The target was a DUF402 domain-containing protein from Deinococcus sp. AJ005, possibly a single domain of it. Its modelled binding site comprised strands and their connecting loop, together with the end of a helix and the loop that follows.

Target sequence: MNTPLIGMLLGQSLTVMDTGYRWISYIPEGTKHALLVMLDTSGSPLQLYVDVGERTGVGEGGLPWIDDLYLDVTANCAVLPDGRWRVMDTEIIDQDELETALLNGKITQAQFDLAWTEARKIDDALQNNHFEPVEIVRQ

The starting binder was a 116-residue nanobody: EVKLVESGGGLVQPGGSLRLSCAASGSIFRLALMGWYRQTPGKQRDLVADIGRNGGSFYGDSVKGRFTISRDNTKNTVYLQMNSLKPEDTAVYYCYGYLGYGLNYWGQGTQVTVSS

Predicted starting complex, target first:
Amino acid sequence: MNTPLIGMLLGQSLTVMDTGYRWISYIPEGTKHALLVMLDTSGSPLQLYVDVGERTGVGEGGLPWIDDLYLDVTANCAVLPDGRWRVMDTEIIDQDELETALLNGKITQAQFDLAWTEARKIDDALQNNHFEPVEIVRQ
Amino acid sequence: EVKLVESGGGLVQPGGSLRLSCAASGSIFRLALMGWYRQTPGKQRDLVADIGRNGGSFYGDSVKGRFTISRDNTKNTVYLQMNSLKPEDTAVYYCYGYLGYGLNYWGQGTQVTVSS
């Protein structure tokens, strides 16, 4: 995988990958999530990944970050004839990594519960086409 | 190979109901987002409703609360229940299927006419 090109959109960063497929990263500051979109060669979304984290921010040099809490929400996405991006299916993944992190003392019970709370909110928002970062990335 | 066939259109009085069906041929129905668009002469096709393979649905503003989309994956069929029909619902209704990667499919259309 080539090193991604990182940019900024409305105070948040974007990451673009080469070789005909592109990845766009959008990490809204002050939230508990980061959106990663895989685009095909025509700019159509193939898949969405939403990292769940405790918090987000922007580091020195404008590089965004997330305190990752292991869970991801994944989704397939379509571009419909009216131009909308429509989420087709979602899945919460990496539950075993979260469980292992709790067992090994790398996270607290509060962090474990927060990860699930945020993942479920993201999953619901994606399925209802109300997850704001998707609309921001589409524009 | 994937073919979408609409049925259930017709003439109905204002306030009436119709149920549209769209039967899909082929084994990929379970993987597809399915939906309905409608078109009046001289205008672009507008979203009526769509439904993902796991049942998540979305509605155009003008039909929300009056129309219900559903799917039966065992029969490879998507349905549109249209209640409280208005003259402005008059259009050709097209079944639509999207599999991803630019693969999309349209039916031939079925006429719905709402008139006294």
């Amino acid at each position: 995988m080539n090193t991604p090109l990182i940019g900024m959109l409305l105070g948040q960063s974007l990451t673009v990958m080469d070789t005909g497929y592109r990845w766009i990263s959008y990490i809204p500051e002050g939230t508990k999530h980061a959106l990663l979109v895989m685009l095909d060669t025509s700019g159509s979304p193939l898949q969405l990944y939403v990292d769940v984290g405790e918090r987000t921010g922007v580091g020195e040099g404008g590089l965004p970050w997330i305190d990752d809490l292991y869970l991801d929400v994944t989704a397939n996405c379509a571009v419909l004839p009216d131009g909308r991006w429509r989420v087709m299916d979602t899945e919460i993944i990496d539950q075993d990594e979260l469980e292992t992190a709790l067992l090994n003392g790398k996270i607290t019970q509060a962090q474990f519960d927060l990860a699930w709370t945020e993942a479920r909110k993201i999953d619901d928002a994606l399925q209802n086409n109300h997850f704001e970062p998707v609309e921001i990335v589409r524009q | 190979e994937v073919k979408l066939v609409e049925s259930g259109g017709g003439l109905v009085q204002p306030g009436g109901s119709l149920r549209l069906s769209c039967a899909a041929s082929g084994s990929i129905f379970r993987l597809a987002l399915m939906g309905w668009y409608r078109q009046t002469p001289g205008k672009q096709r507008d979203l009526v409703a769509d439904i993902g393979r796991n049942g998540g649905s979305f509605y155009g503003d003008s039909v929300k609360g009056r129309f219900t989309i559903s799917r039966d994956n065992t029969k490879n069929t998507v349905y549109l229940q249209m209640n409280s029909l208005k003259p402005e619902d008059t259009a050709v209704y097209y079944c639509y299927g999207y599999l991803g990667y630019g693969l999309n499919y349209w039916g031939q259309g079925t006429q719905v006419t709402v008139s006294s």

All structures and effects on binding were computed predictions rather than measurements. Residues were numbered sequentially along each chain, not by an antibody scheme. Each substitution was made in the current lead, initially the starting nanobody, and was carried forward only where stated.

In trial 1, the Y96R form of the binder was predicted to grip the target less tightly. Neither it nor the starting nanobody could be placed reliably on the target, so no contact explained the cost of exchanging this CDR3 ring for a positive charge.

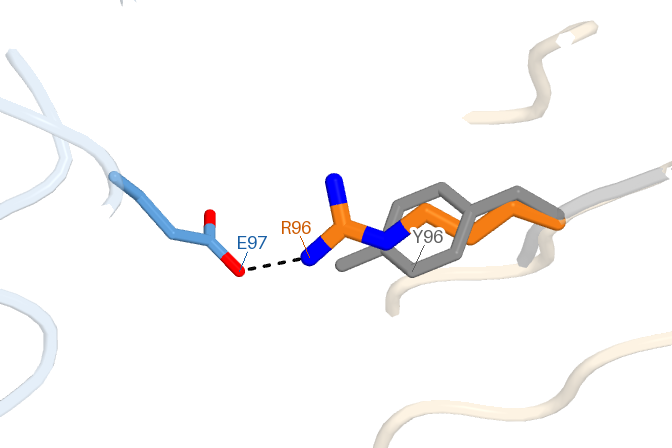
Y96R near target Glu97, with the old binder laid onto the new pose, the old side chain in gray, the new in orange and the target residue in blue. Each close-up shows one of several predicted models, with close polar atoms joined by dashes; only those that persist from model to model count as bonds in the text.

According to the prediction, L33V in trial 2 made the binder worse at holding the target. The substitution shortened a hydrophobic CDR1 side chain, but the binding geometry was uncertain both before and after.

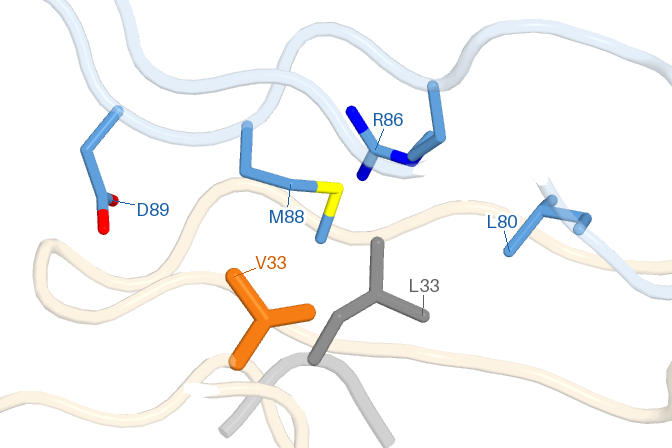
L33V with target Leu80, Arg86, Met88 and Asp89.

In trial 3, the D50W variant's computed affinity was lower than that of the current lead. A bulky indole replaced a small CDR2 carboxylate, again without a dependable pose to interpret.

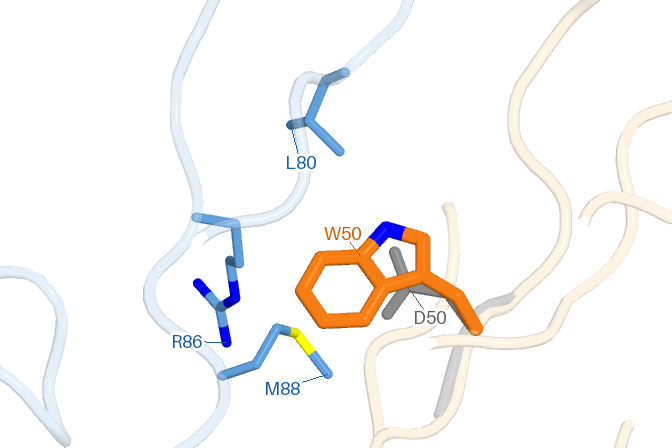
D50W with target Leu80, Arg86 and Met88, overlaid on the new pose.

With L31F in place in trial 4, the binder was expected to bind about as well as before. The complex remained ill defined with either hydrophobic residue at this CDR1 position, and Leu31 was kept.

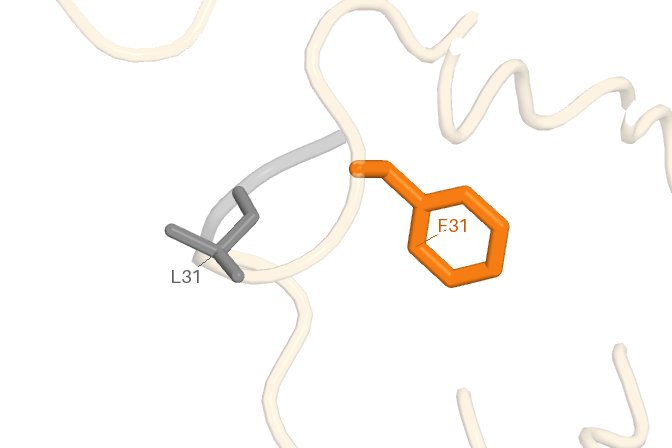
L31F overlaid on the new pose, with no target residue close enough to draw.

After Y98V in trial 5, the modelled complex stayed about as strong. Val98 in CDR3 rested against target Met88, whereas the tyrosine's contacts could not be assigned. This brought no clear advantage, and Tyr98 stayed.

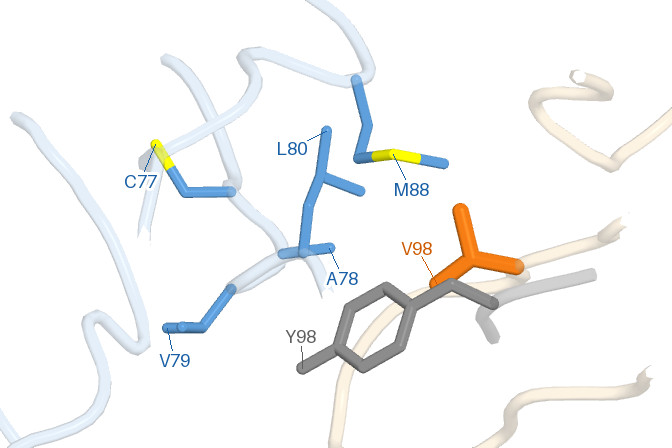
Y98V with target Cys77, Ala78, Val79, Leu80 and Met88.

Per the model, G52E in trial 6 probably lowered affinity. It added an acidic side chain to CDR2 where there had been none, and the binder's placement remained unresolved.

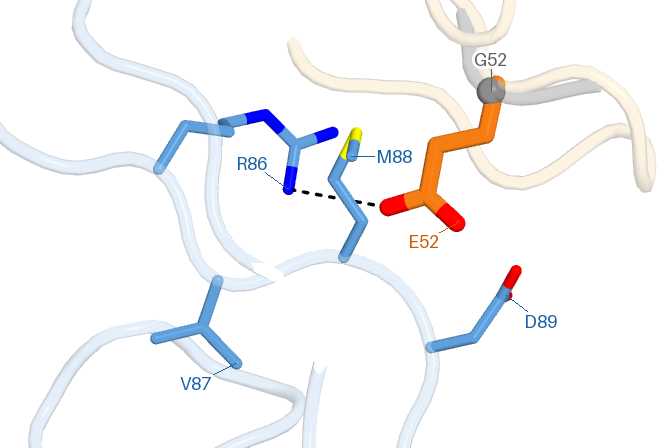
G52E with target Arg86, Val87, Met88 and Asp89, overlaid on the new pose.

In trial 7, the G52I form was predicted to grip the target far more tightly and became the current lead. The previously uncertain complex now had a defined pose, with binder Ile52 against target Met88. Since glutamate had not helped here, the gain probably came from hydrophobic surface meeting the methionine, rather than from simply replacing a flexible glycine.

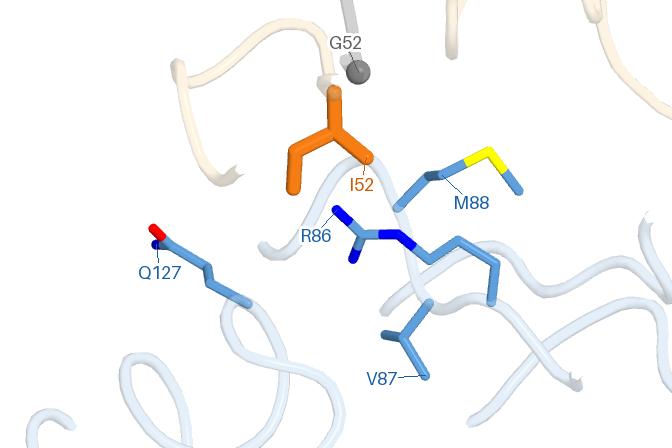
G52I with target Arg86, Val87, Met88 and Gln127.

A32H, in trial 8, made the binder worse at holding the target, according to the prediction. Ala32 in CDR1 had only grazed target Met88 and Asp89, while histidine packed against target Asn76 and Met88 and hydrogen-bonded to Asp89. However, the binder's framework Tyr37 lost its hydrogen bond to target Asp82, suggesting that the larger residue gained local contacts at the expense of the wider fit.

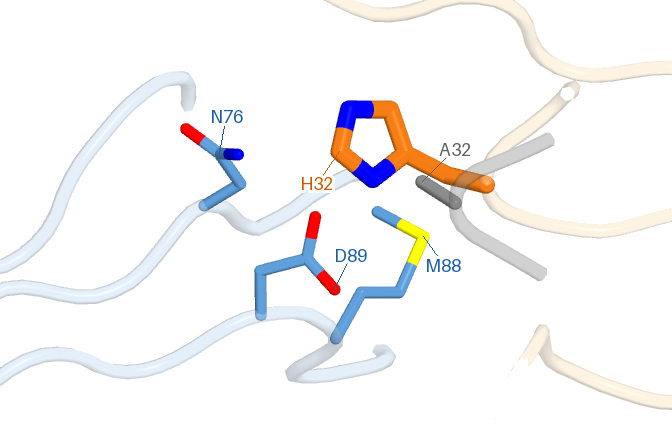
A32H with target Asn76, Met88 and Asp89.

In trial 9, the S57Q variant's computed affinity was higher, and the substitution was carried forward. Ser57 in CDR2 had made marginal contact with target Arg86, whereas Gln57 formed a backbone hydrogen bond to target Asn128. Because that bond used the main chain, the glutamine may have helped indirectly, by adjusting how the loop lay against the helix end.

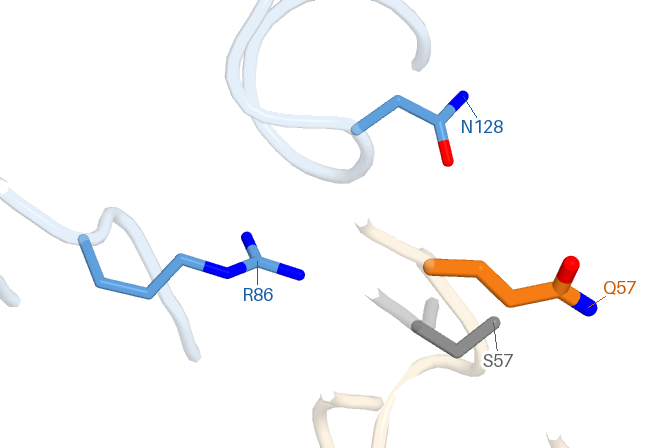
S57Q with target Arg86 and Asn128.

With F58D in place in trial 10, the binder was expected to bind better, and it became the current lead. Phe58 in CDR2 had lain against target Arg84, Asn129 and His130. Aspartate kept the packing with Asn129, added a hydrogen bond to it and formed a salt bridge with Arg84, so a carboxylate appeared to suit this polar, basic patch better than a ring. Elsewhere, binder Tyr98 gained contact with target Leu80, while binder Tyr37 lost its packing against target Pro81.

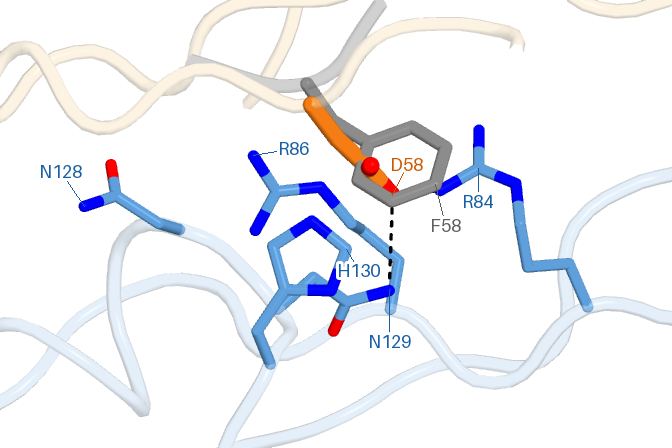
F58D with target Arg84, Arg86, Asn128, Asn129 and His130.

Owing to L33D in trial 11, the modelled complex weakened greatly. Binder Leu33 had nestled against target Leu80, Arg86 and Met88, and with aspartate there was no longer a reliable pose. The likely causes were lost hydrophobic packing and the cost of burying a charge beside leucine and methionine, despite the nearby arginine.

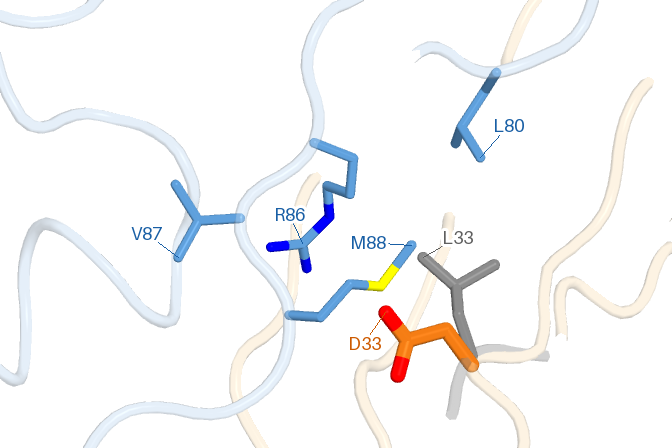
L33D with target Leu80, Arg86, Val87 and Met88, overlaid on the earlier pose.

Per the model, Y96V in trial 12 lowered affinity sharply. Binder Tyr96 had covered target Leu80 and Pro81, but valine found no consistent contact and the pose shifted. Binder Ala32 and Tyr37 gained packing against target Met88 and Pro81, respectively. However, Tyr37 no longer packed against target Asp82, and target Arg84 lost both its packing with binder Leu47 and its salt bridge with binder Asp50. The ring's reach probably helped to orient the whole nanobody.

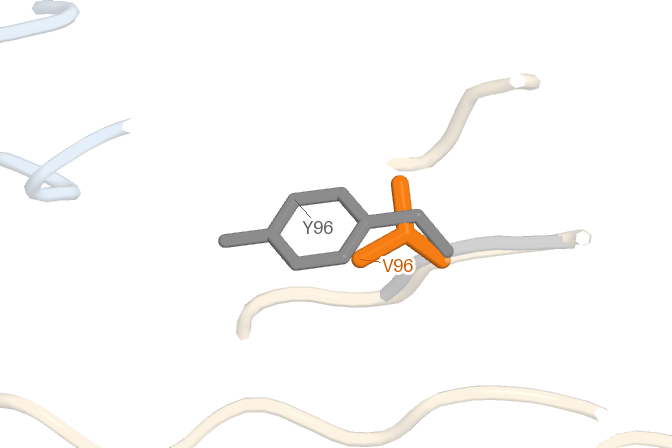
Y96V overlaid on the new pose, with no target residue close enough to draw.

In trial 13, the N54S variant's predicted affinity was about the same as that of the current lead. Asn54 in CDR2 had packed against target Gln127, and serine hydrogen-bonded to that residue instead. One modest contact apparently compensated for the other, and Asn54 was retained.

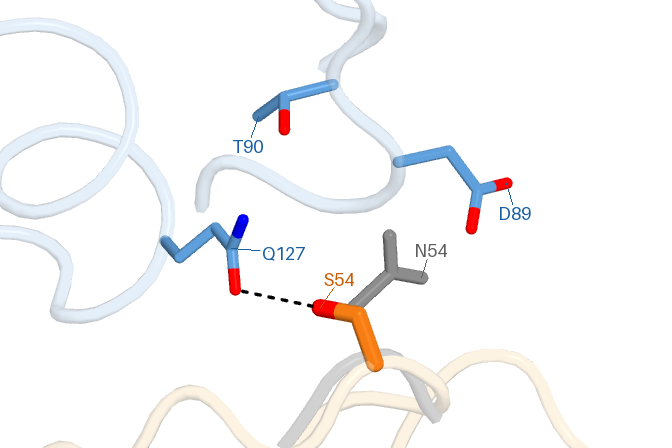
N54S with target Asp89, Thr90 and Gln127.

According to the prediction, Y98W in trial 14 left the binder worse at holding the target. Both aromatic side chains lay against target Ala78, Leu80 and Met88, so the contacts did not explain the difference.

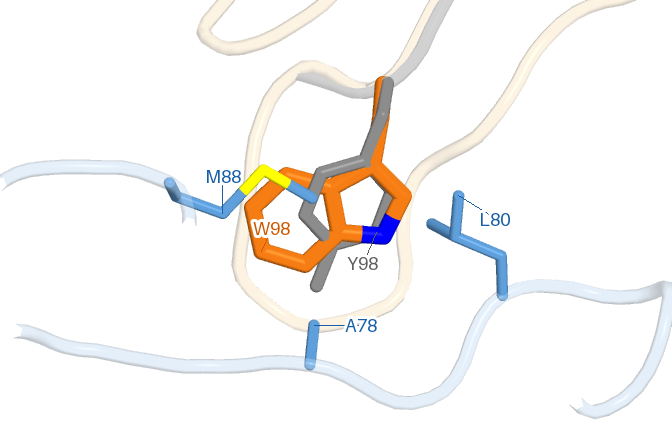
Y98W with target Ala78, Leu80 and Met88, overlaid on the new pose.

In trial 15, the R53D variant's computed affinity was far lower. Arg53 in CDR2 had formed a salt bridge with target Asp89, and the substitution put two negative charges close together instead. Turning attraction into repulsion probably accounted for much of the loss. Binder Leu33 also lost its packing against target Met88, although binder Tyr37 gained contact with target Pro81.

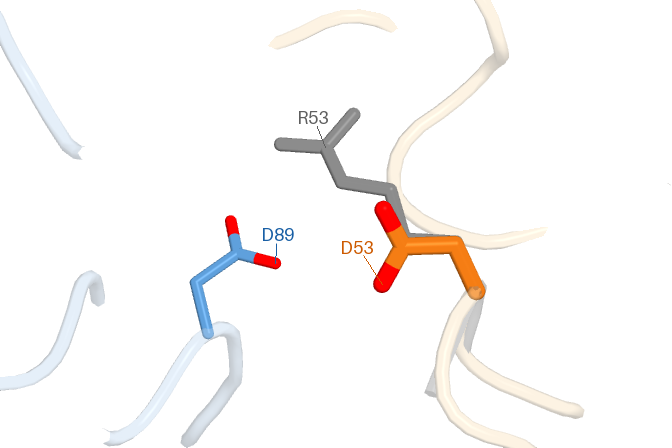
R53D with target Asp89, overlaid on the new pose.

With L33S in place in trial 16, the binder was expected to bind less well. Leucine's packing against target Leu80, Arg86 and Met88 dwindled to a glancing contact with Met88. New hydrogen bonds joined binder Asn54 to the backbone of target Asp89 and Thr90, and the backbone of binder Gly56 to target Gln127, but did not make up the difference. Together with the valine and aspartate trials, this suggested that both the length and the hydrophobicity of leucine mattered.

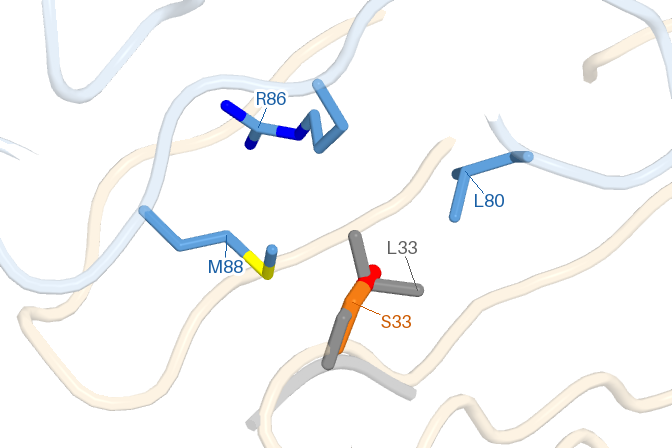
L33S with target Leu80, Arg86 and Met88.

Owing to D50E in trial 17, the modelled complex became much weaker. Glutamate kept both salt bridges, to target Arg84 and Arg86, but lacked aspartate's packing against Arg86. Also lost were the packing of binder Leu47 against Arg84 and the hydrogen bonds from the binder's Gly56 backbone to Arg86 and from its Asp58 to target Asn129. A single extra methylene seemingly disturbed the surrounding network, even though the charge was unchanged.

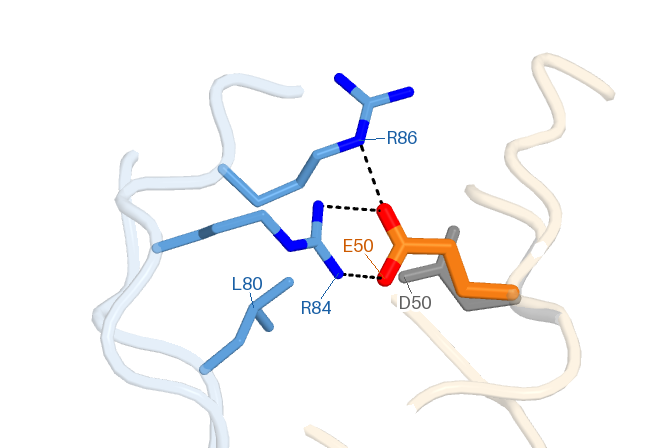
D50E with target Leu80, Arg84 and Arg86, overlaid on the new pose.

Per the model, D58Q in trial 18 probably lowered affinity. Glutamine preserved the packing and hydrogen bond with target Asn129 and also leaned on target Arg86, but the neutral amide could not form the salt bridge with target Arg84. Binder Asp50 lost its own bridge to Arg84, and binder Tyr98 its packing against target Leu80. As in the comparison with phenylalanine, the negative charge appeared to be what favored aspartate.

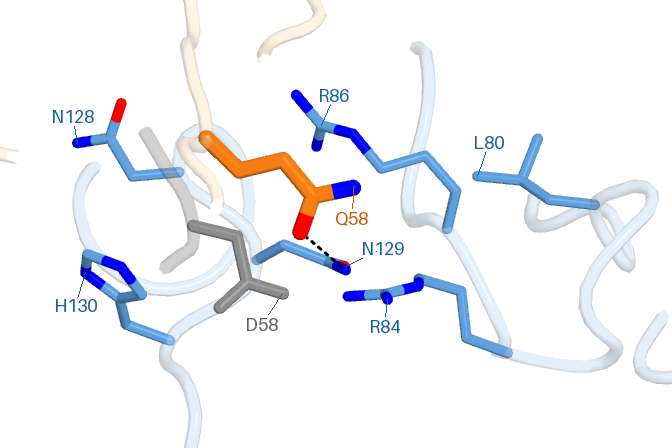
D58Q with target Leu80, Arg84, Arg86, Asn128, Asn129 and His130.

The best design overall carried G52I, S57Q and F58D, all in CDR2. It was predicted to bind far better than the starting nanobody, although its interface was modelled with only moderate confidence.

Final sequence: EVKLVESGGGLVQPGGSLRLSCAASGSIFRLALMGWYRQTPGKQRDLVADIIRNGGQDYGDSVKGRFTISRDNTKNTVYLQMNSLKPEDTAVYYCYGYLGYGLNYWGQGTQVTVSS

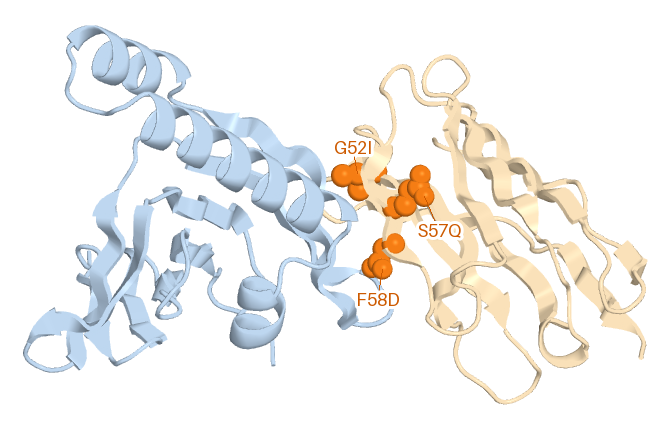
The whole final complex, with the target in pale blue, the binder in pale orange and the side chains introduced by G52I, S57Q and F58D as orange spheres.

Overall, the predictions favored a binder that covered the target's hydrophobic Ala78, Leu80, Pro81 and Met88 with aliphatic Leu33 and Ile52 and aromatic Tyr96 and Tyr98. Around this patch they favored complementary charges: a short acid at binder position 50 for target Arg84 and Arg86, another at position 58 for Arg84, and arginine at position 53 for target Asp89. Backbone hydrogen bonds from binder Gly56 and Gln57 and framework contacts from Tyr37, Leu47 and Trp106 supported the interface, while binder position 54 accepted either asparagine or serine beside target Gln127. The binder changes to avoid, on these predictions, were smaller or charged residues at positions 33 and 96, acids at 52 and 53, and extra bulk at 32, 50 and 98, even when the larger residue kept the original charge or contacts.